Changing a minibinder against a Bacteroidales deaminase

The target is a deaminase from Bacteroidales: MATVRIITAMTIDGFLPDADNPRMRWLMTDAKGVRFWHDIGTYTLEADYPVLDLVCDKGSTDKSCIYTAEVSDLDGMELMTRLFRYNIIDELVIHILPEIAGTGTRIFQNGTPSGWVLSKSTRFRNGICQNIYRRKA

The starting binder is an 82-residue miniprotein: MSLAELLLKIAKENGGKSAAIRYELPKTGAEIIFQVYIDDEGNFVLQVLDEDLGDSKKIKIKDPSEEKIESVIKSFIKEYDQ

Folding the sequences together gives this model.
Amino acid sequence: MATVRIITAMTIDGFLPDADNPRMRWLMTDAKGVRFWHDIGTYTLEADYPVLDLVCDKGSTDKSCIYTAEVSDLDGMELMTRLFRYNIIDELVIHILPEIAGTGTRIFQNGTPSGWVLSKSTRFRNGICQNIYRRKA
Amino acid sequence: MSLAELLLKIAKENGGKSAAIRYELPKTGAEIIFQVYIDDEGNFVLQVLDEDLGDSKKIKIKDPSEEKIESVIKSFIKEYDQ
């Protein structure tokens, strides 16, 4: 069974950052940002990927394979809502920007209550904290 | 299916460009990434990456074959599974 991994970003208080945010632009363009996670992943989940097909494909695909979904805009959030609905998310890579938004779209507003294990935490020089979580069995 | 066979299959599905998979080391339980790609000079490269340590190693393989790639993969597994 393959792994389904989400790559996302949020403010300290859990909101989707503005696309114009300089740290968000760094995250989307730098080799150590989202590009790294696409490079080490096996397949990319585009926003229009049929989730019912993914449920079947995940089960029939080798465990060494990683399906990677980028959640950095509203289209990505819509995909993630469907992935939560089918309970097929195995890993979360969360980039926390050192900002409080106070308002906006909460990145996990449609998340299903669930337990996660922190497997790695990395602090970048620009103040972004990258946390890697695995779904608790 | 061997890891080399899997990587080559995925690379072919990706238009012959690249492929990456994650492998769990049997003794330690640590996870490493195997990548294959063509570099800027046209060389076939096999890269191993340790996600936890940020460590990586690369090898260029002339006239790549499934057998050569699998041999290199097994060598890296032995090296990292200490």

The site centres on target residues F36, W37, D39 and I40, which are helical, and the G41, T42 and Y43 that follow. Nearby on the target lie a loop bearing D62, S64 and C65, and strands bearing T3, R5, I66, E91, K120 and R134. The binder meets this surface mainly with its first helix and its sheet. All structures and changes in binding here come from computation, not measurement. Each mutant is made from, and compared with, the best design so far, called the parent.

Binder I21, on the first strand, packs against target S64, while binder Q35, on the second, hydrogen-bonds to the backbone of target D39. Does I21F+Q35D leave predicted binding unchanged? No, it goes down sharply. The mutant cannot be placed on the target with confidence. A phenyl ring may crowd the target loop, and aspartate may be repelled by target D39, but the two effects cannot be separated here.

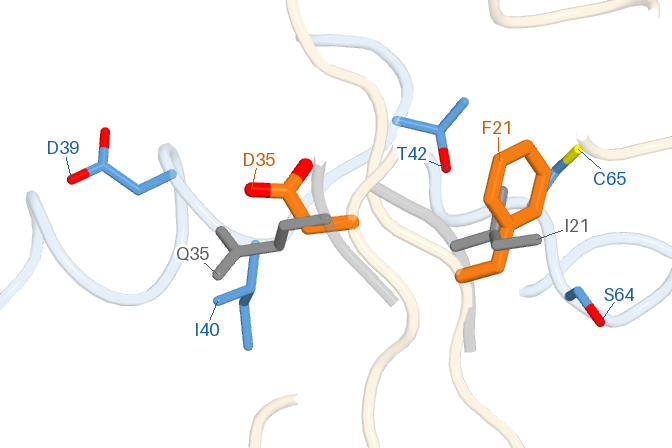
I21F+Q35D near target D39, I40, T42, S64 and C65, with old side chains gray, new ones orange and target residues blue. Each close-up shows one of several predicted models, with close polar atoms joined by dashes; the text goes by what most predictions agree on, which may be fewer bonds.

In the binder's first helix, E13 hydrogen-bonds to target Y43. Does E13D weaken predicted binding? Yes, severely, and no reliable arrangement of the complex emerges. Aspartate keeps the charge but is one carbon shorter, so it may fail to reach the tyrosine.

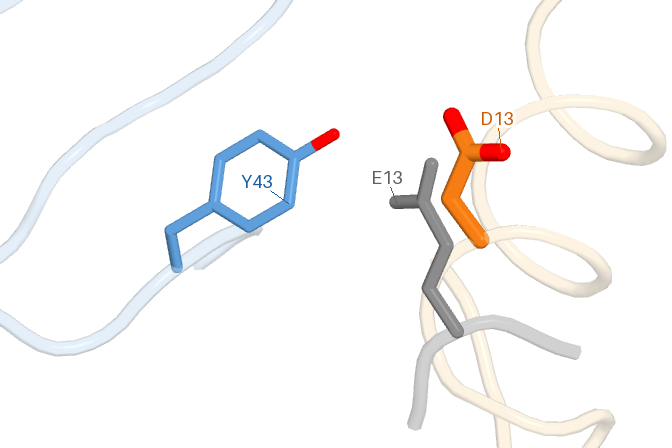
E13D beside target Y43.

Binder I21 rests against S64 in the target loop. Is the I21R mutant expected to enhance binding? No, it greatly reduces it, leaving the binder's position uncertain. Arginine is long, charged and costly to bury. Together with the phenylalanine mutant, this suggests that the spot suits a compact nonpolar side chain.

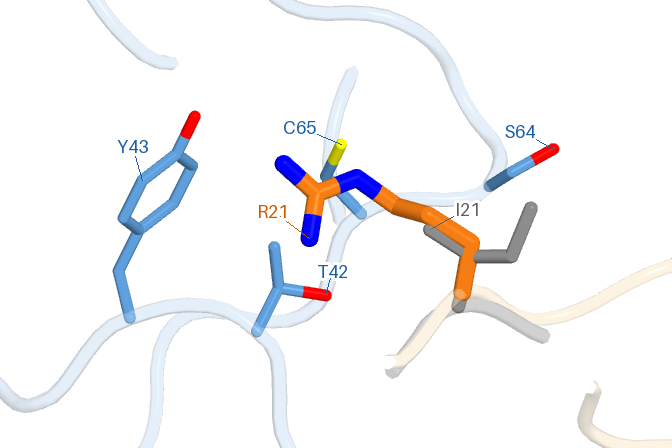
I21R laid onto the parent's pose, with target T42, Y43, S64 and C65.

On the binder's first strand, A20 packs against target I40, and its backbone hydrogen-bonds to target T42. Does A20Y help or harm predicted binding? It harms it badly, and the model finds no convincing way to dock the mutant. Where a backbone comes close enough to bond to the target, there is probably room for a methyl group but not for a ring.

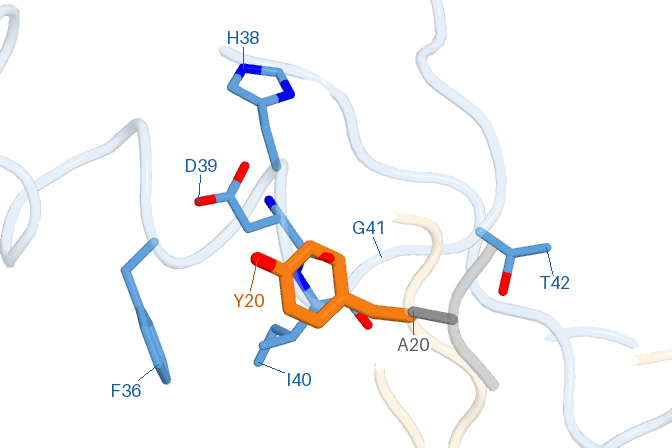
A20Y laid onto the parent's pose, with target F36 and H38 through T42.

Binder L6, in the first helix, lies against target D62 and C65. If L6I went into the binder, would the modelled complex be more or less stable? Much less stable, with no dependable binding geometry. Isoleucine is the same size as leucine but branches nearer the backbone, which suits a helix less well and may spoil the fit against the loop.

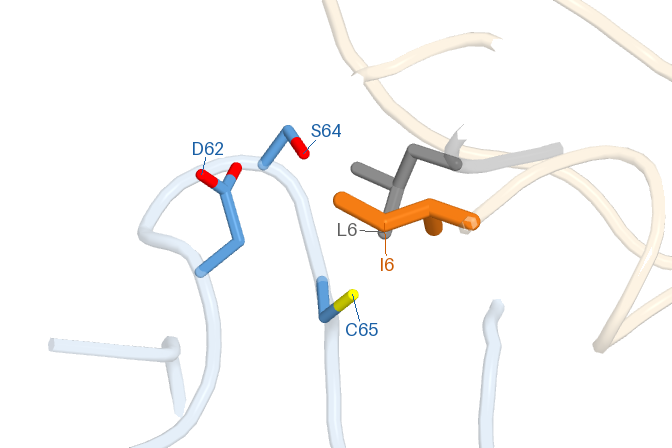
L6I near target D62, S64 and C65.

On the binder's second strand, E31 forms a salt bridge with target R134. Compared with the parent, does E31I have improved predicted binding? No, binding declines, plainly though not drastically. The isoleucine makes no lasting contact with the target. The backbone of binder D52 gains a hydrogen bond to target K120, but this apparently does not make up for the lost charge pair.

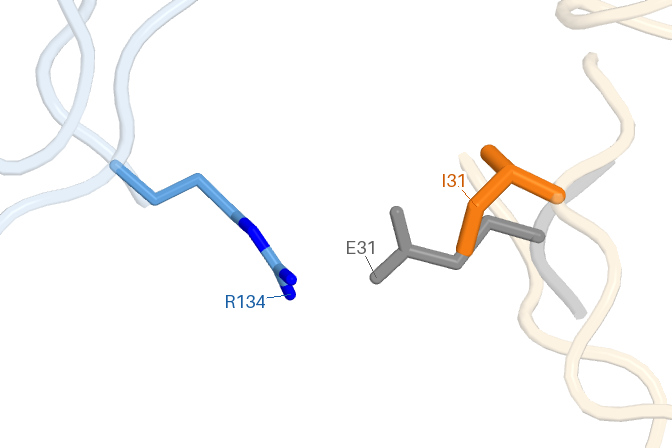
E31I beside target R134.

Binder K60 sits on the fourth strand and has no steady contact with the target. Does K60I leave predicted binding unchanged? No, it goes up, and this mutant becomes the parent. The isoleucine does not engage the target either, but contacts shift elsewhere. Binder A20 pairs backbone to backbone with target G41 and T42, and binder I21 packs against target C65. Meanwhile binder I10 leaves target Y43, and binder R22 loses its hydrogen bond to target T3 and some of its bonding to target S64. Isoleucine favors strands, so it may steady the sheet and adjust how the binder sits.

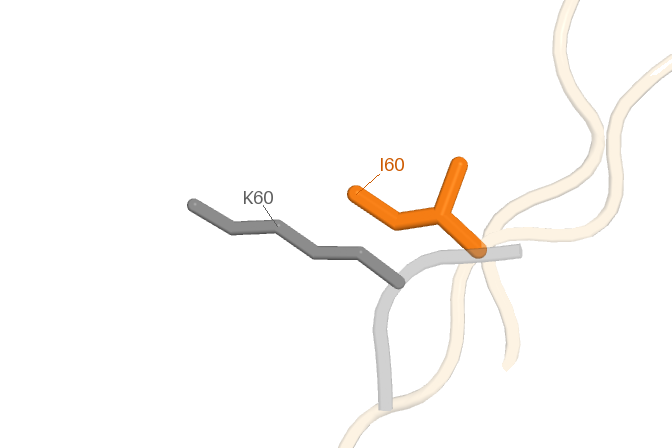
K60I, with no target residue close enough to be drawn.

Binder Q35 offers its amide to the backbone of target D39. Does Q35R weaken predicted binding? No, it strengthens it, and the replacement joins K60I in the parent. The arginine only grazes target D39 in this model, so the contacts say little about the gain. A flexible, positive side chain near an aspartate may still be favorable, which would also fit the poor showing of the mutant containing Q35D.

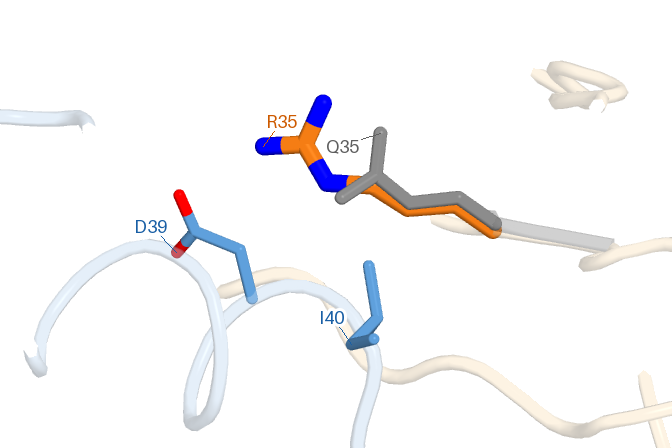
Q35R near target D39 and I40.

In the parent's first helix, L6 packs against target D62 and C65, and E13 now only brushes target Y43. Is L6R+E13Q expected to enhance binding? No, it reduces it greatly. Yet the new contacts look attractive. Binder R6 forms a salt bridge with target D62 and a hydrogen bond to target S64, binder Q13 hydrogen-bonds to target Y43, and binder E24 pairs with target K63. In exchange, binder A20 loses its backbone pairing with target G41 and T42, and binder I21 leaves target C65. Exposed polar contacts may be a poor trade for leucine's close fit, though neither replacement can be blamed alone.

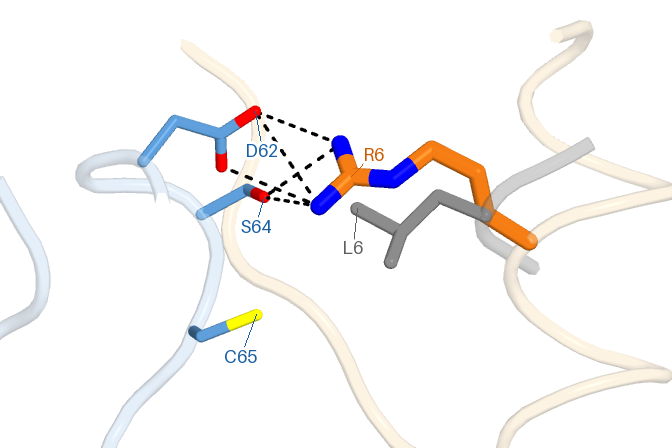
The L6R replacement near target D62, S64 and C65.

Binder R35 lies in light contact with target D39. Does R35Y help or harm predicted binding? It harms it greatly, and the mutant has no trustworthy placement on the target. Tyrosine gives up the positive charge and brings a rigid ring. Glutamine and arginine, both flexible hydrogen-bond donors, seem better able to adapt to this aspartate.

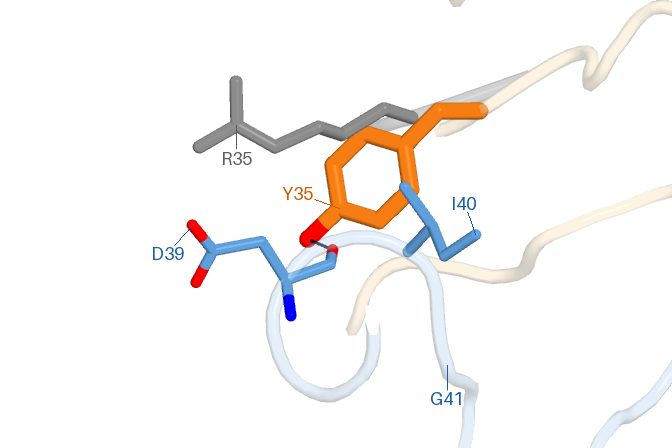
R35Y near target D39, I40 and G41.

Neither binder A11, in the first helix, nor binder G54, in a loop, touches the target steadily. If A11L+G54Q went into the binder, would the modelled complex be more or less stable? More stable, and both replacements are carried forward. Binder L11 stays off the target, and binder Q54 only skims target K120. Elsewhere, binder N14 gains a hydrogen bond to the backbone of target T42, binder I10 returns to target Y43, and binder R22 regains target T3. The backbone pairing of binder A20 with target G41 and T42 goes, as does the packing of binder I21 on target C65, so these are evidently dispensable. Leucine may seat the helix better, or replacing glycine may stiffen the loop, but neither is tested alone.

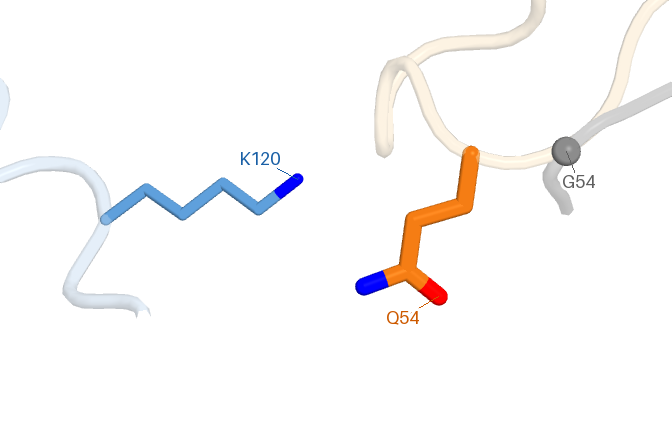
The G54Q replacement beside target K120.

Binder V72 belongs to the second helix and makes no lasting target contact. Compared with the parent, does V72L have improved predicted binding? No, binding is on a par, and the parent stays. Leucine also keeps clear of the target, and the fold presumably accommodates the extra carbon.

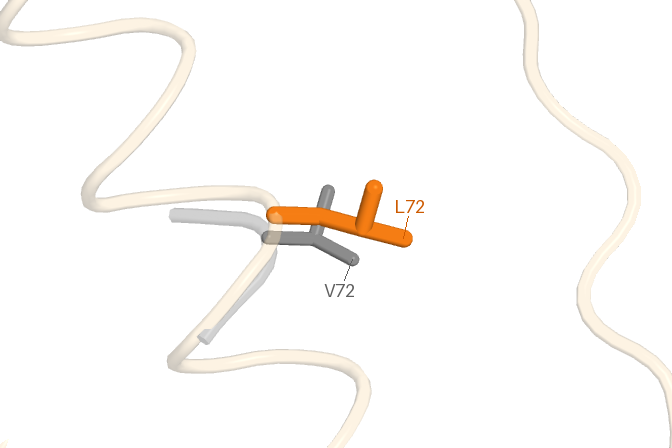
V72L, with no target residue near enough to show.

Its neighbor in that helix, binder I73, also lies off the interface. Does I73V leave predicted binding unchanged? Yes, essentially, and the replacement is not kept. Valine makes no target contact either, and trimming a carbon here probably leaves the binding face as it was.

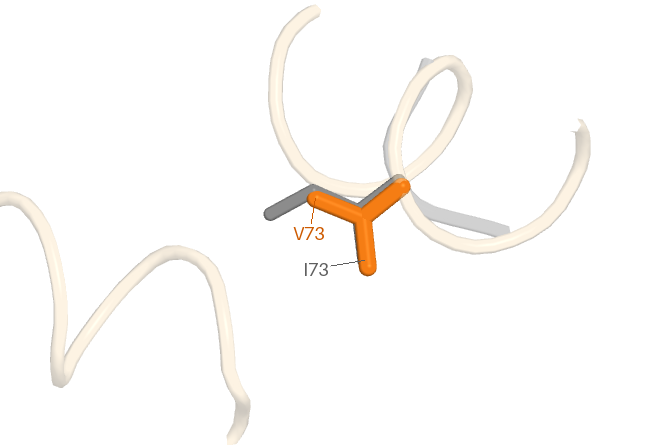
I73V, with no target residue within drawing range.

Binder V36 follows R35 on the second strand but has no steady hold on the target. Does V36L weaken predicted binding? No, binding looks about the same, so the parent keeps its valine. Leucine gains no contact. Side chains alternate sides along a strand, so this one likely points away from the target.

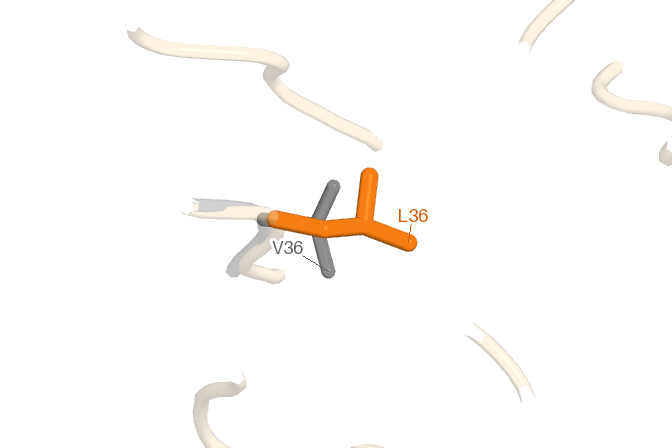
V36L, with no target residue close enough to appear.

Binder S65 sits in a loop, without any regular contact with the target. Is S65T expected to enhance binding? No, binding is more or less unaltered, and the parent is retained. Threonine keeps the hydroxyl and adds a methyl group that finds nothing on the target to touch.

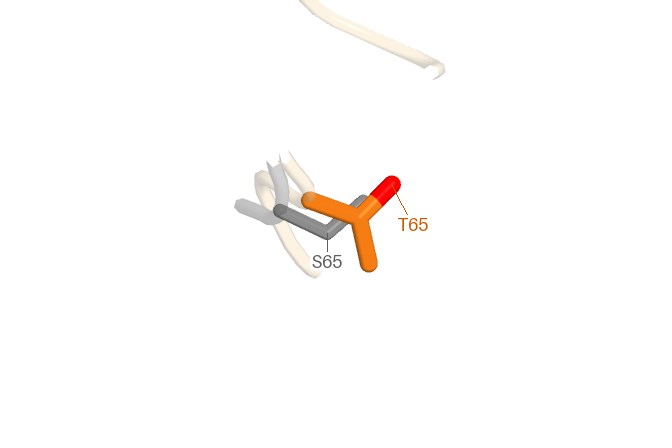
S65T, with no target residue near enough to be included.

In this parent, binder A20 still packs against target I40, with its backbone bonded to target T42. Does A20H help or harm predicted binding? It harms it severely, leaving no credible model of the complex. Histidine is smaller and more polar than tyrosine yet fares similarly, which points to a lack of room for either ring.

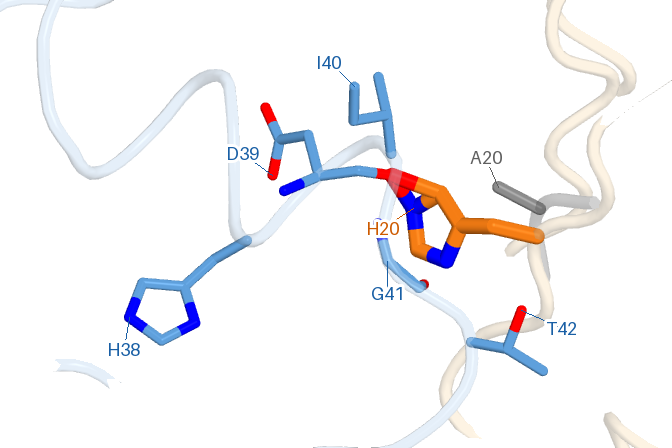
A20H near target H38, D39, I40, G41 and T42.

The best design overall carries A11L+Q35R+G54Q+K60I, and its sequence is: MSLAELLLKILKENGGKSAAIRYELPKTGAEIIFRVYIDDEGNFVLQVLDEDLQDSKKIIIKDPSEEKIESVIKSFIKEYDQ

It is predicted to bind far better than the starting design, and its interface is modelled with confidence. In this model binder R35 engages target D39 fully, through a salt bridge, packing and a hydrogen bond to the target backbone. The other replacements make little or no target contact, so any benefit from them is probably indirect.

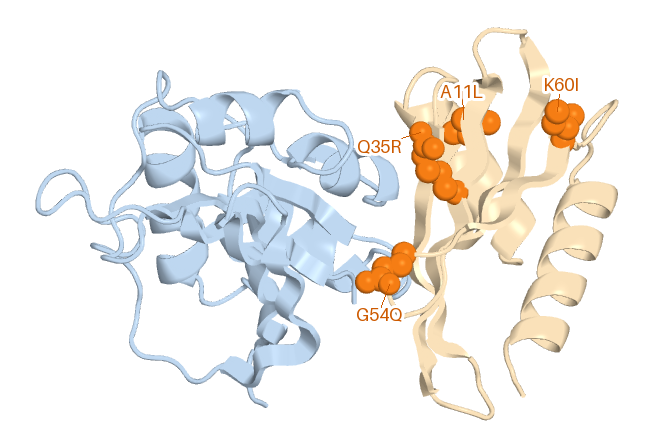
The whole final complex, with the target pale blue, the binder pale orange and side chains that differ from the start as orange spheres.

What, then, does this target want from a binder? The predictions favor a small side chain at binder position 20, against target I40 and T42, and arginine at position 35, facing target D39. They favor glutamate at binder position 31 for target R134, and at position 13, where its length seems needed to reach target Y43. Against the target loop from D62 to C65, they favor the binder's L6 and I21.

Other contacts in the best model are not tested by replacement. Nonpolar binder residues I33, L49 and L53 cover the target patch formed by F36, W37 and I40, and binder I10 packs on target T42 and Y43. Binder N14 bonds to the backbone of target T42, and the backbone of binder D52 to target K120. Binder R22 bonds to target T3, S64 and E91, despite the nearby positive charges of target R5 and R134.

The predictions argue against rings at binder positions 20 and 35, arginine at 21, isoleucine at 6, a shorter acid at 13 and loss of the charge at 31. Conservative replacements away from the interface make little computed difference, whereas changes of character there, such as K60I, can be worth exploring.